Side-chain chemistry of a minibinder against a Bacillota dihydrofolate reductase

A site that mixes nonpolar and charged groups poses a double problem: a binder must cover the hydrocarbon surface without stranding charges away from water. The site on this Bacillota dihydrofolate reductase is such a mixture, with prolines, methionine and leucine lying among lysines and arginines. The binder is a helical protein of 84 residues.

Target sequence: MNIIAAADKNWGIGKDNRLLDHIPEDMKFFRETTKGKAVIMGKNTFLSFPNQKPLPNRLNIVLTHDESFAAEGISVCKSISDAVELAKKTYSDEDIFFIGGEAVYRDAVPFCDTAYITKIDNKYEADRFLVNFDELQDWSVKCEEMIKCESGLYITFVTYVKNK

Starting binder: SLDEAYDRARRAAKVLQEASDISEAELEREFREDWREAVRLLREEGADDILKELAAVAMYLILRRFDDAPDDIIDRFIKILYEN

Predicted complex (target, then binder):
């Protein structure tokens, strides 16, 4: 299964339940990569979506222990194992994506063999972090592509894969 | 300004409309509500920069509207949004 995230130079991914920056080129990549597939996220990540609506054309699974949490167009699970079981009814492992936040990413690493990490060439004030995949001995870079955004920001799309 | 950002975003959204079967009137109504929500969220984050407002609108539209738009149309949308 896959992790997909955007992180700054210090592996920061968020501040005050918000993205560190707004990068349309990264959203285009996210859309292209996850469209028509399954996405698994924490409650705070879902609530950060504009209008608190699910991502269109995807199976949206929200992880929470909040038994009262419900929204139109989502599936709610209490564990990653339950979320994975639900997604596998329709999707293969390569079409299942963990999209955040910090706790979901941390707990998802053992279930994943691929990580799509957008490395942002900037440093932000952050209070949420992604594991540093460069420090994981059983993971390695498969490929990377740097682009210059229309804003002038540089980002690098890095694909990490788990070693056998 | 906010009005300038709105006009740029609206002009750029017409590129995406041409890749879909949404009417111009429907696009204008949907775009206006989506824009207002994006700006509200940005102001809560303290973003006053016109480029940040444009980026938030672009991300919202890419994510929620025109899901079947070809990649080159999305690239053109982003380029138009940032034109001088």
């Amino acid at each position: 299964m896959n992790i997909i995230a955007a992180a700054d130079k210090n592996w920061g991914i968020g501040k005050d339940n918000r993205l560190l920056d707004h990068i349309p080129e990264d959203m285009k990549f996210f859309r292209e990569t996850t469209k028509g597939k399954a996405v698994i996220m924490g409650k705070n990540t879902f609530l950060s979506f504009p209008n608190q609506k699910p991502l269109p054309n995807r199976l949206n699974i929200v992880l929470t222990h909040d038994e009262s949490f419900a929204a139109e167009g989502i599936s709610v699970c209490k564990s990653i194992s339950d979320a994975v079981e639900l997604a596998k009814k329709t999707y293969s492992d390569e079409d299942i994506f963990f999209i955040g936040g910090e706790a979901v990413y941390r707990d998802a690493v053992p279930f994943c063999d691929t990580a799509y990490i957008t490395k942002i060439d900037n440093k932000y004030e952050a209070d949420r972090f992604l594991v540093n995949f460069d420090e994981l001995q059983d993971w390695s870079v498969k490929c990377e592509e740097m682009i210059k955004c229309e804003s002038g920001l540089y980002i690098t799309f890095v694909t990490y894969v788990k070693n056998k | 300004s906010l009005d300038e950002a709105y006009d740029r975003a609206r002009r750029a959204a017409k590129v995406l409309q041409e890749a879909s079967d949404i009417s111009e009137a429907e696009l204008e109504r949907e775009f206006r509500e989506d824009w207002r929500e994006a700006v509200r969220l940005l102001r809560e984050e303290g973003a006053d920069d016109i480029l940040k407002e444009l980026a938030a609108v672009a991300m919202y539209l890419i994510l929620r509207r025109f899901d079947d738009a070809p990649d080159d149309i999305i690239d053109r949308f982003i380029k138009i949004l940032y034109e001088n």

All structures and outcomes here are computed rather than measured, so every verdict on binding is a prediction. Each step makes one or more substitutions in the template, the best design so far, and is judged against it.

The first step combines A55D, F66L and Y82T, and the modelled interface deteriorates sharply. In the template, Ala55 rests against the target's His22 and Pro24, Tyr82 lies on its Glu150 and Ser151, and the backbone of Phe66 hydrogen-bonds to its Arg31. The variant has no reliable pose. Putting a carboxylate against a proline could be costly, but the three effects cannot be separated.

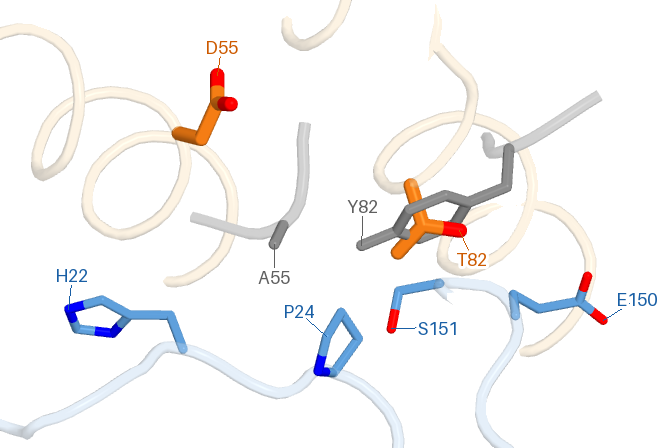
Y82T and A55D near the target's His22, Pro24, Glu150 and Ser151, with old side chains gray, new ones orange and target residues blue. Throughout, dashed lines are the polar contacts of just the one model drawn; some don't hold up in repeat predictions, and the text doesn't count them.

L41S is predicted to diminish binding. Leu41, on the binder's second helix, packs against the target's Pro50. The variant cannot be placed with confidence, but a small, polar serine would presumably leave that ring less well covered.

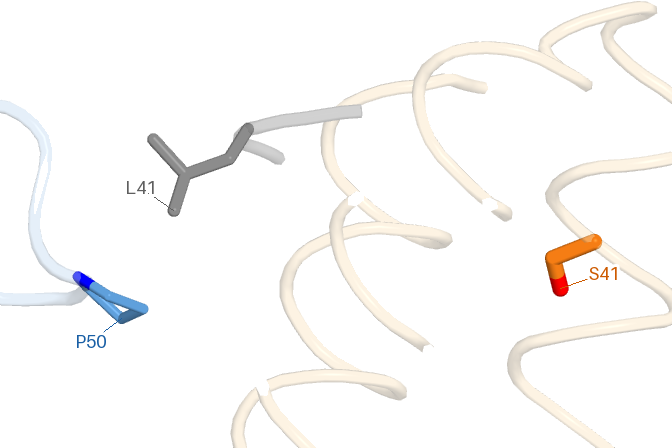
L41S beside the target's Pro50, with the variant overlaid on the template's pose.

I78V brings a large predicted loss. From the fourth helix, Ile78 touches the target's Pro24, Glu25 and Glu150. Valine is only one carbon smaller, yet the docking becomes uncertain, suggesting that isoleucine's exact shape matters to the interface or to the binder's own packing.

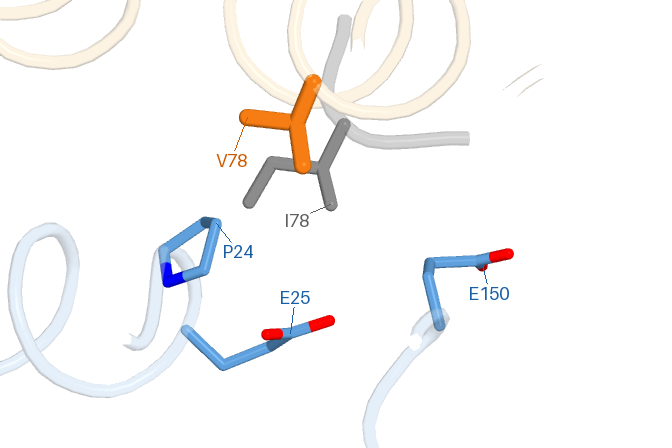
I78V with the target's Pro24, Glu25 and Glu150.

Together, E45A, Y60F and I62T underperform badly in silico. Glu45 lies against the target's Arg18, Tyr60 covers its Pro50 and hydrogen-bonds to its Asn51, and Ile62 meets its Pro24 and Met27. The substitutions remove a charge, a hydroxyl and some nonpolar surface at once, and no dependable pose remains to show which matters.

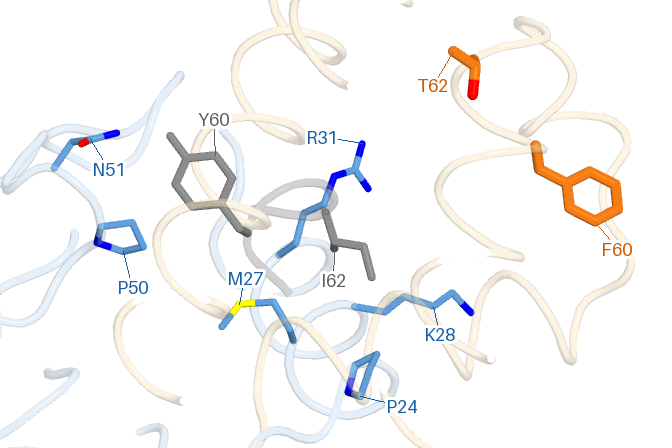
Y60F and I62T, overlaid on the template's pose, with the target's Pro24, Met27, Lys28, Arg31, Pro50 and Asn51.

With M59H, R64P and D67E, predicted binding falls steeply. On the third helix, Met59 lies across the target's His22, Ile23, Pro24 and Met27, and Arg64 touches its Lys53. In the following binder loop, Asp67 forms salt bridges with the target's Arg31 and Arg58. The new arrangement is unresolved. Proline may disrupt the helix, histidine adds polarity, and glutamate may overreach aspartate's partners.

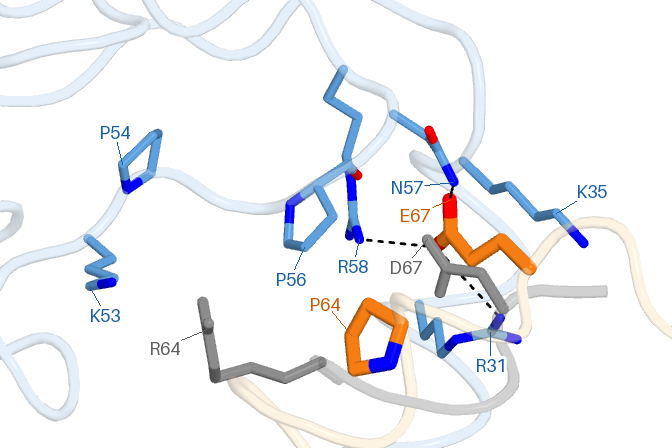
D67E and R64P near the target's Arg31, Lys35, Lys53, Pro56, Asn57 and Arg58.

The set I62L, L63R and K79N is predicted to diminish binding greatly. Leu63, next to Ile62 in the binder, sits against the target's Met27, Phe30 and Leu55, while Lys79 touches the target's Glu150. No trustworthy complex emerges. A charge in that nonpolar patch is a plausible cause, though it is not tested alone.

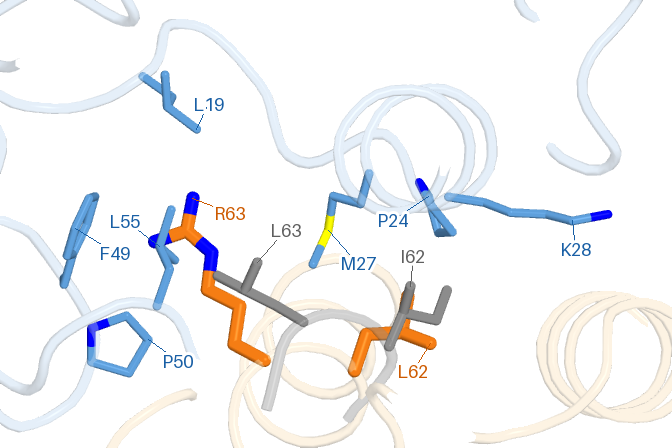
L63R and I62L among the target's Leu19, Pro24, Met27, Lys28, Phe49, Pro50 and Leu55.

The next step introduces Q17E, L63F and R64F, and the modelled interface improves. The pose shifts: Phe63 now lies on the target's Met27, Lys28 and Arg31, and Phe64 covers its Leu55 and Pro56 where arginine had touched Lys53. Position 17 on the first helix, previously without a steady partner, hydrogen-bonds to the target's Asn51. The binder's Glu53 gains a salt bridge to the target's Arg18, while contacts from the binder's Glu37, Glu45 and Ala55 lapse. Aromatic rings plausibly suit these hydrocarbon surfaces, including the stems of lysine and arginine, but the credit is shared. All three substitutions enter the template.

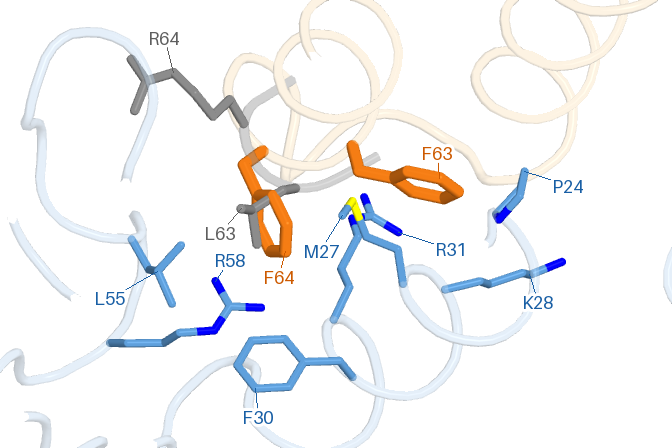
L63F and R64F with the target's Pro24, Met27, Lys28, Phe30, Arg31, Leu55 and Arg58.

A large predicted loss follows F63D, F64W and D67I, and the binder's position becomes indeterminate. Aspartate replaces the ring lying on the target's Met27, tryptophan enlarges the one on its Leu55 and Pro56, and isoleucine cannot keep Asp67's salt bridges. Any of these might be responsible.

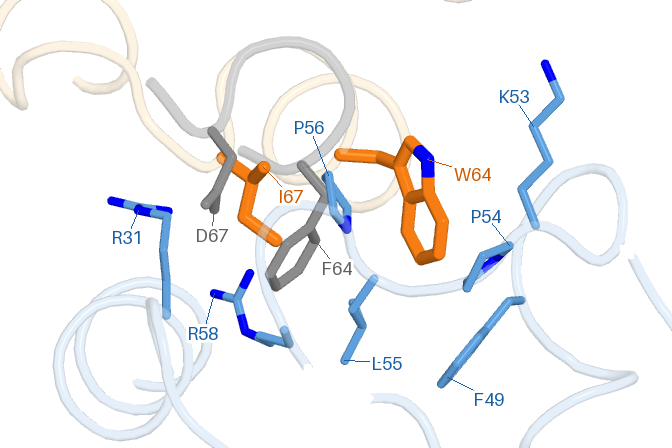
D67I and F64W near the target's Arg31, Phe49, Lys53, Pro54, Leu55, Pro56 and Arg58.

F63L, F64L and F66L also underperform by a wide margin in silico, with no settled pose. Leucine preserves nonpolar character but lacks the flat face that Phe63 and Phe64 present to the target's Met27, Arg31, Leu55 and Pro56. Hydrophobicity alone seems insufficient, although losing the ring at 66 could instead disturb the binder's fold.

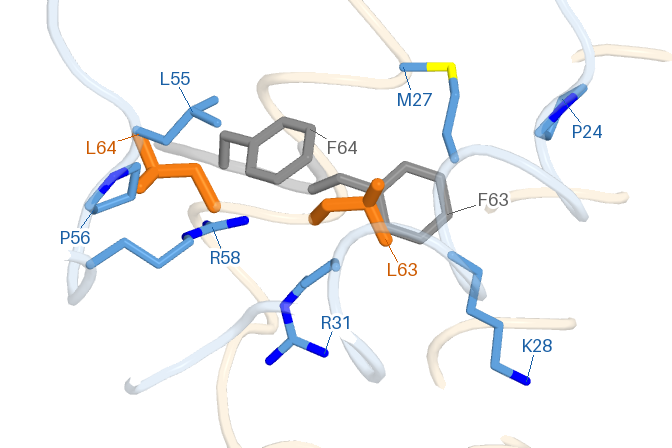
F63L and F64L with the target's Pro24, Met27, Lys28, Arg31, Leu55, Pro56 and Arg58.

Y60W is predicted to boost binding. In the shifted pose, Tyr60 touches the target's Met27 and Pro50. Tryptophan spans its Phe49, Pro50 and Leu55, and the binder's Phe63 additionally reaches the target's Pro24. The larger ring probably covers this loop more fully, and it is retained.

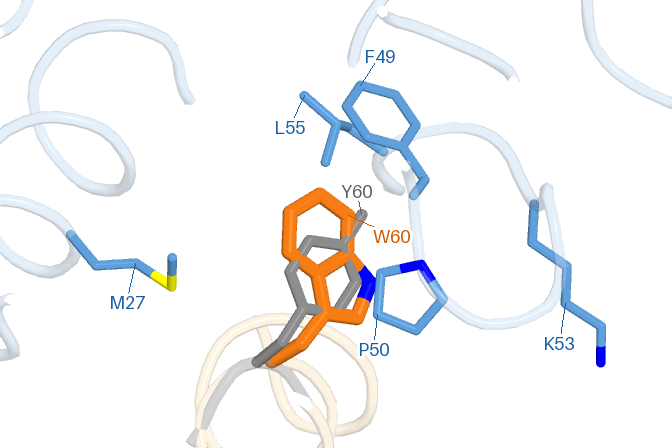
Y60W with the target's Met27, Phe49, Pro50, Lys53 and Leu55.

The pair A56I and L61Q gives a predicted loss. Ile56 adds the target's Asp21 to alanine's contact with His22, and Gln61 touches the target's Pro50, where leucine had no steady contact. However, Phe63 loses the target's Pro24 and its backbone hydrogen bond to Arg31, and Phe64 loses a contact with Met27. The added contacts may come at the price of poorer seating along the helix.

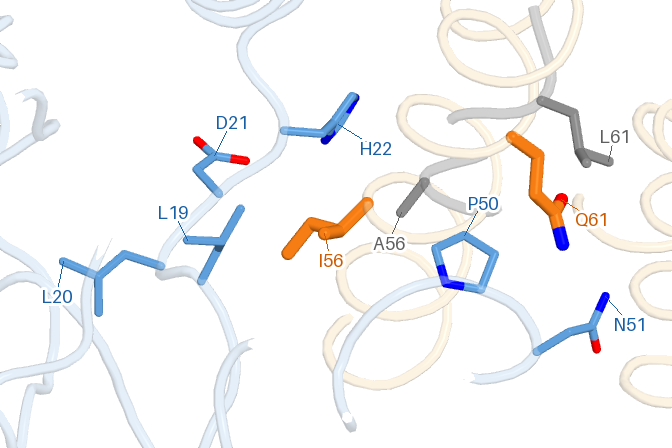
A56I and L61Q near the target's Leu19, Leu20, Asp21, His22, Pro50 and Asn51.

Under E53W, W60L and A69Q, the modelled interface deteriorates severely. Trp53 still touches the target's Arg18 but cannot form glutamate's salt bridge. Leu60 meets the target's Met27 and Pro50 while giving up Phe49 and Leu55, and Gln69 only grazes its Arg31 and Lys35. Phe64 picks up the target's Phe49 and Pro50, but Phe63 lets go of Arg31. The lost ion pair and reduced reach at 60 may both contribute.

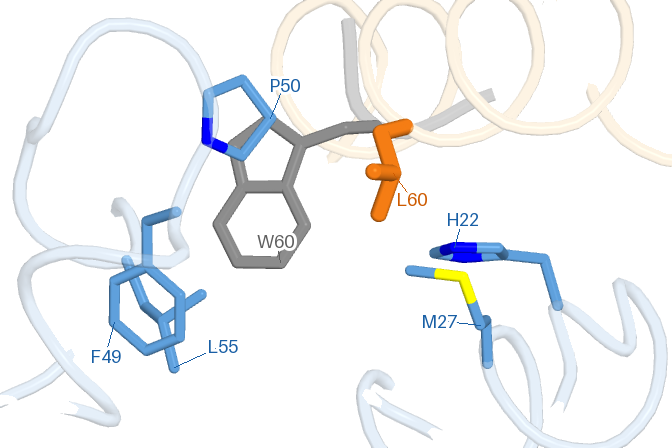
W60L with the target's His22, Met27, Phe49, Pro50 and Leu55.

A56G with M59L outperforms the template in silico, and both are carried forward. Gly56 only brushes the target's His22, against which alanine had packed. Leu59 keeps methionine's contacts with the target's His22, Pro24 and Met27 but drops Ile23. The contacts do not explain the gain, though less crowding near His22 is one possibility.

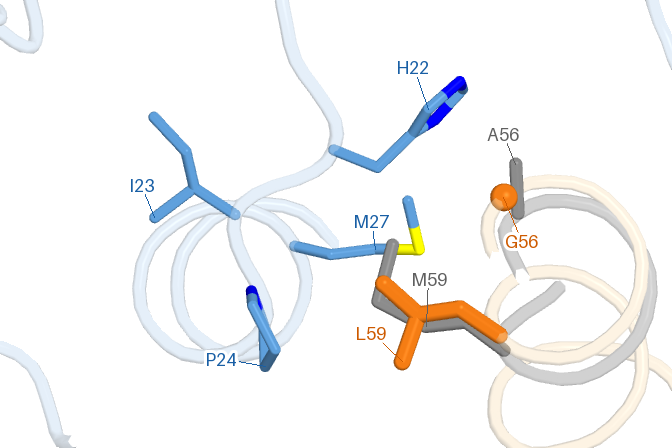
M59L and A56G with the target's His22, Ile23, Pro24 and Met27.

F63Y and Y82F together are predicted to diminish binding. Position 82 touches the target's Pro24 with either ring. Tyr63 stays on the target's Met27, Lys28 and Arg31 but loses Pro24 and the backbone hydrogen bond to Arg31. Its hydroxyl may displace the ring, although an effect of Y82F cannot be excluded.

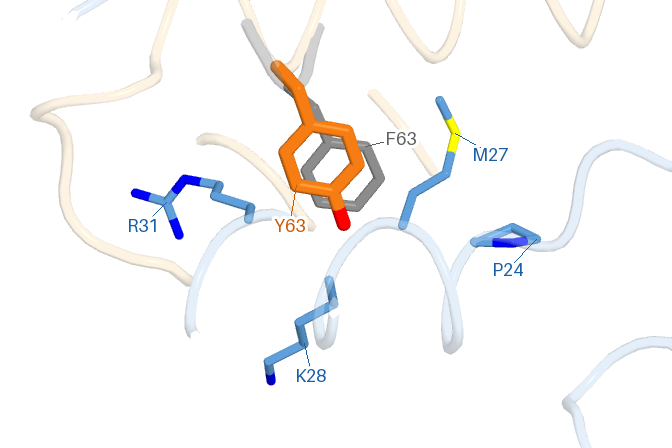
F63Y with the target's Pro24, Met27, Lys28 and Arg31.

W60R yields a predicted gain and joins the template. Arginine keeps the target's Phe49 and Pro50, gives up Met27 and Leu55, reaches His22, and hydrogen-bonds to the backbone of Ser48. Its long stem apparently supplies packing while its tip finds a polar partner, something tryptophan did not do. The gain comes even though the binder's Asp67 and Tyr82 lose, respectively, a salt bridge to the target's Arg31 and contact with its Pro24.

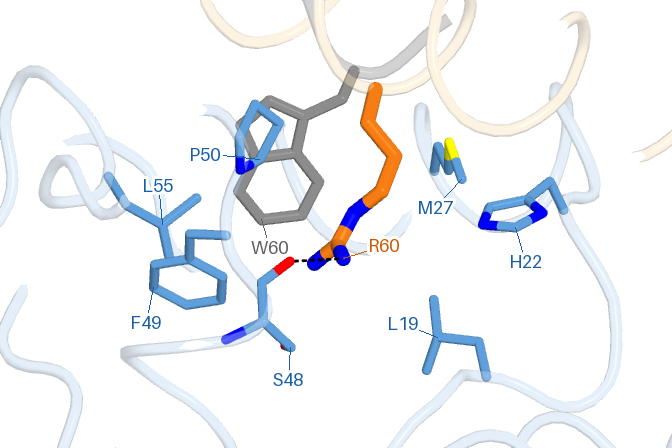
W60R among the target's Leu19, His22, Met27, Ser48, Phe49, Pro50 and Leu55.

Combining Y6R, A58L and I78V makes the modelled interface deteriorate markedly. Binder positions 6 and 58 have no steady target contact before or after. Val78 keeps the target's Pro24 and adds Glu150, while the binder's Glu53 loses its salt bridge to the target's Arg18. These changes hardly account for so large a drop, but it agrees with the earlier result for I78V alone.

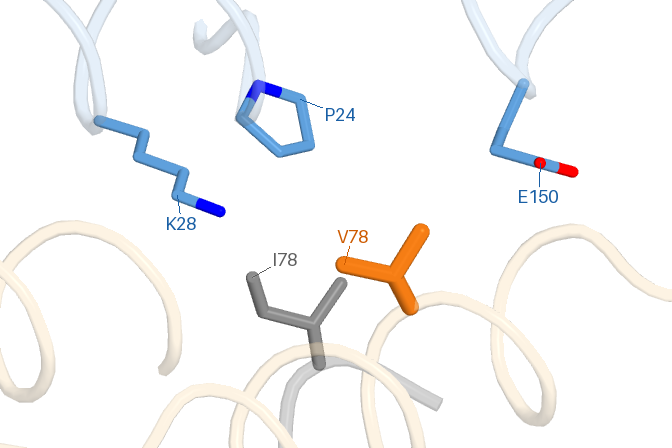
I78V with the target's Pro24, Lys28 and Glu150.

L59V with F64Q produces a large predicted loss. The shorter Val59 holds the target's Pro24 and Met27 but no longer reaches His22. Gln64 hydrogen-bonds to the backbone of the target's Pro50, replacing phenylalanine's packing across Phe49, Pro50, Leu55 and Pro56. That bond seemingly cannot repay the nonpolar contact lost at the two positions.

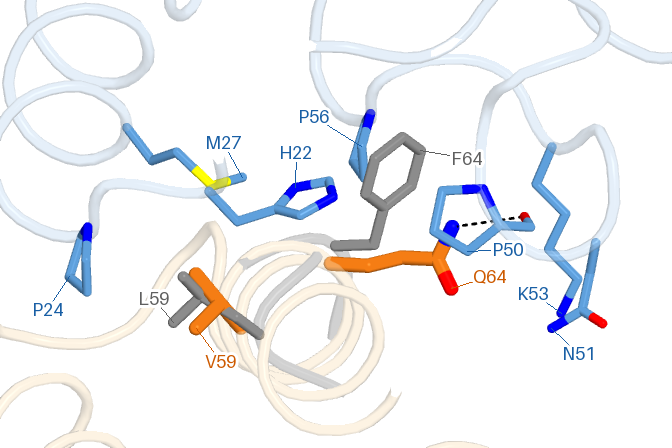
F64Q and L59V near the target's His22, Pro24, Met27, Pro50, Asn51, Lys53 and Pro56.

The best design overall carries Q17E, A56G, M59L, Y60R (by way of tryptophan), L63F and R64F. It far outperforms the starting binder in silico, and its interface is modelled with confidence.

Final binder: SLDEAYDRARRAAKVLEEASDISEAELEREFREDWREAVRLLREEGADDILKELAGVALRLIFFRFDDAPDDIIDRFIKILYEN

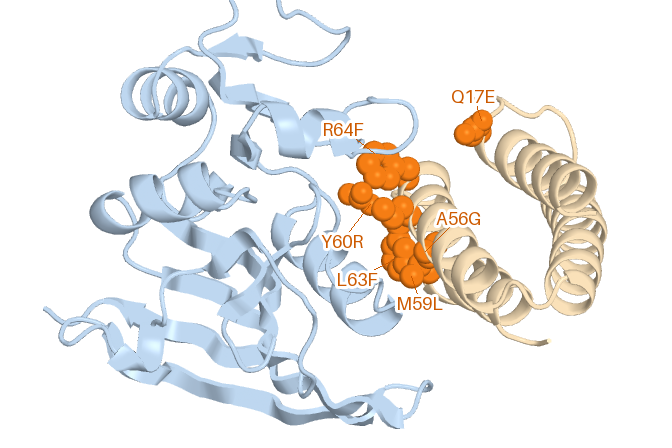
The final complex, with the target pale blue, the binder pale orange and side chains that differ from the start as orange spheres.

The predictions favor an interface carried by the binder's third helix. Leu59 covers the target's His22, Pro24 and Met27, Phe63 lies along its Met27, Lys28 and Arg31, and Phe64 spans its Phe49, Pro50, Leu55 and Pro56. Position 60 does best with a long side chain that both packs and donates a hydrogen bond, and position 78 with isoleucine against the target's Pro24. Around this core, acidic binder residues meet polar target partners: Glu17 with Asn51, Glu53 with Arg18, Asp67 with Arg58, Asp71 with Arg31 and Asp75 with Lys28.

The substitution that the predictions most clearly disfavor is valine at 78. Evidence from combined substitutions also argues against polar or smaller side chains at 59, 63 and 64, bulk at 56, and removing the carboxylates at 53 and 67.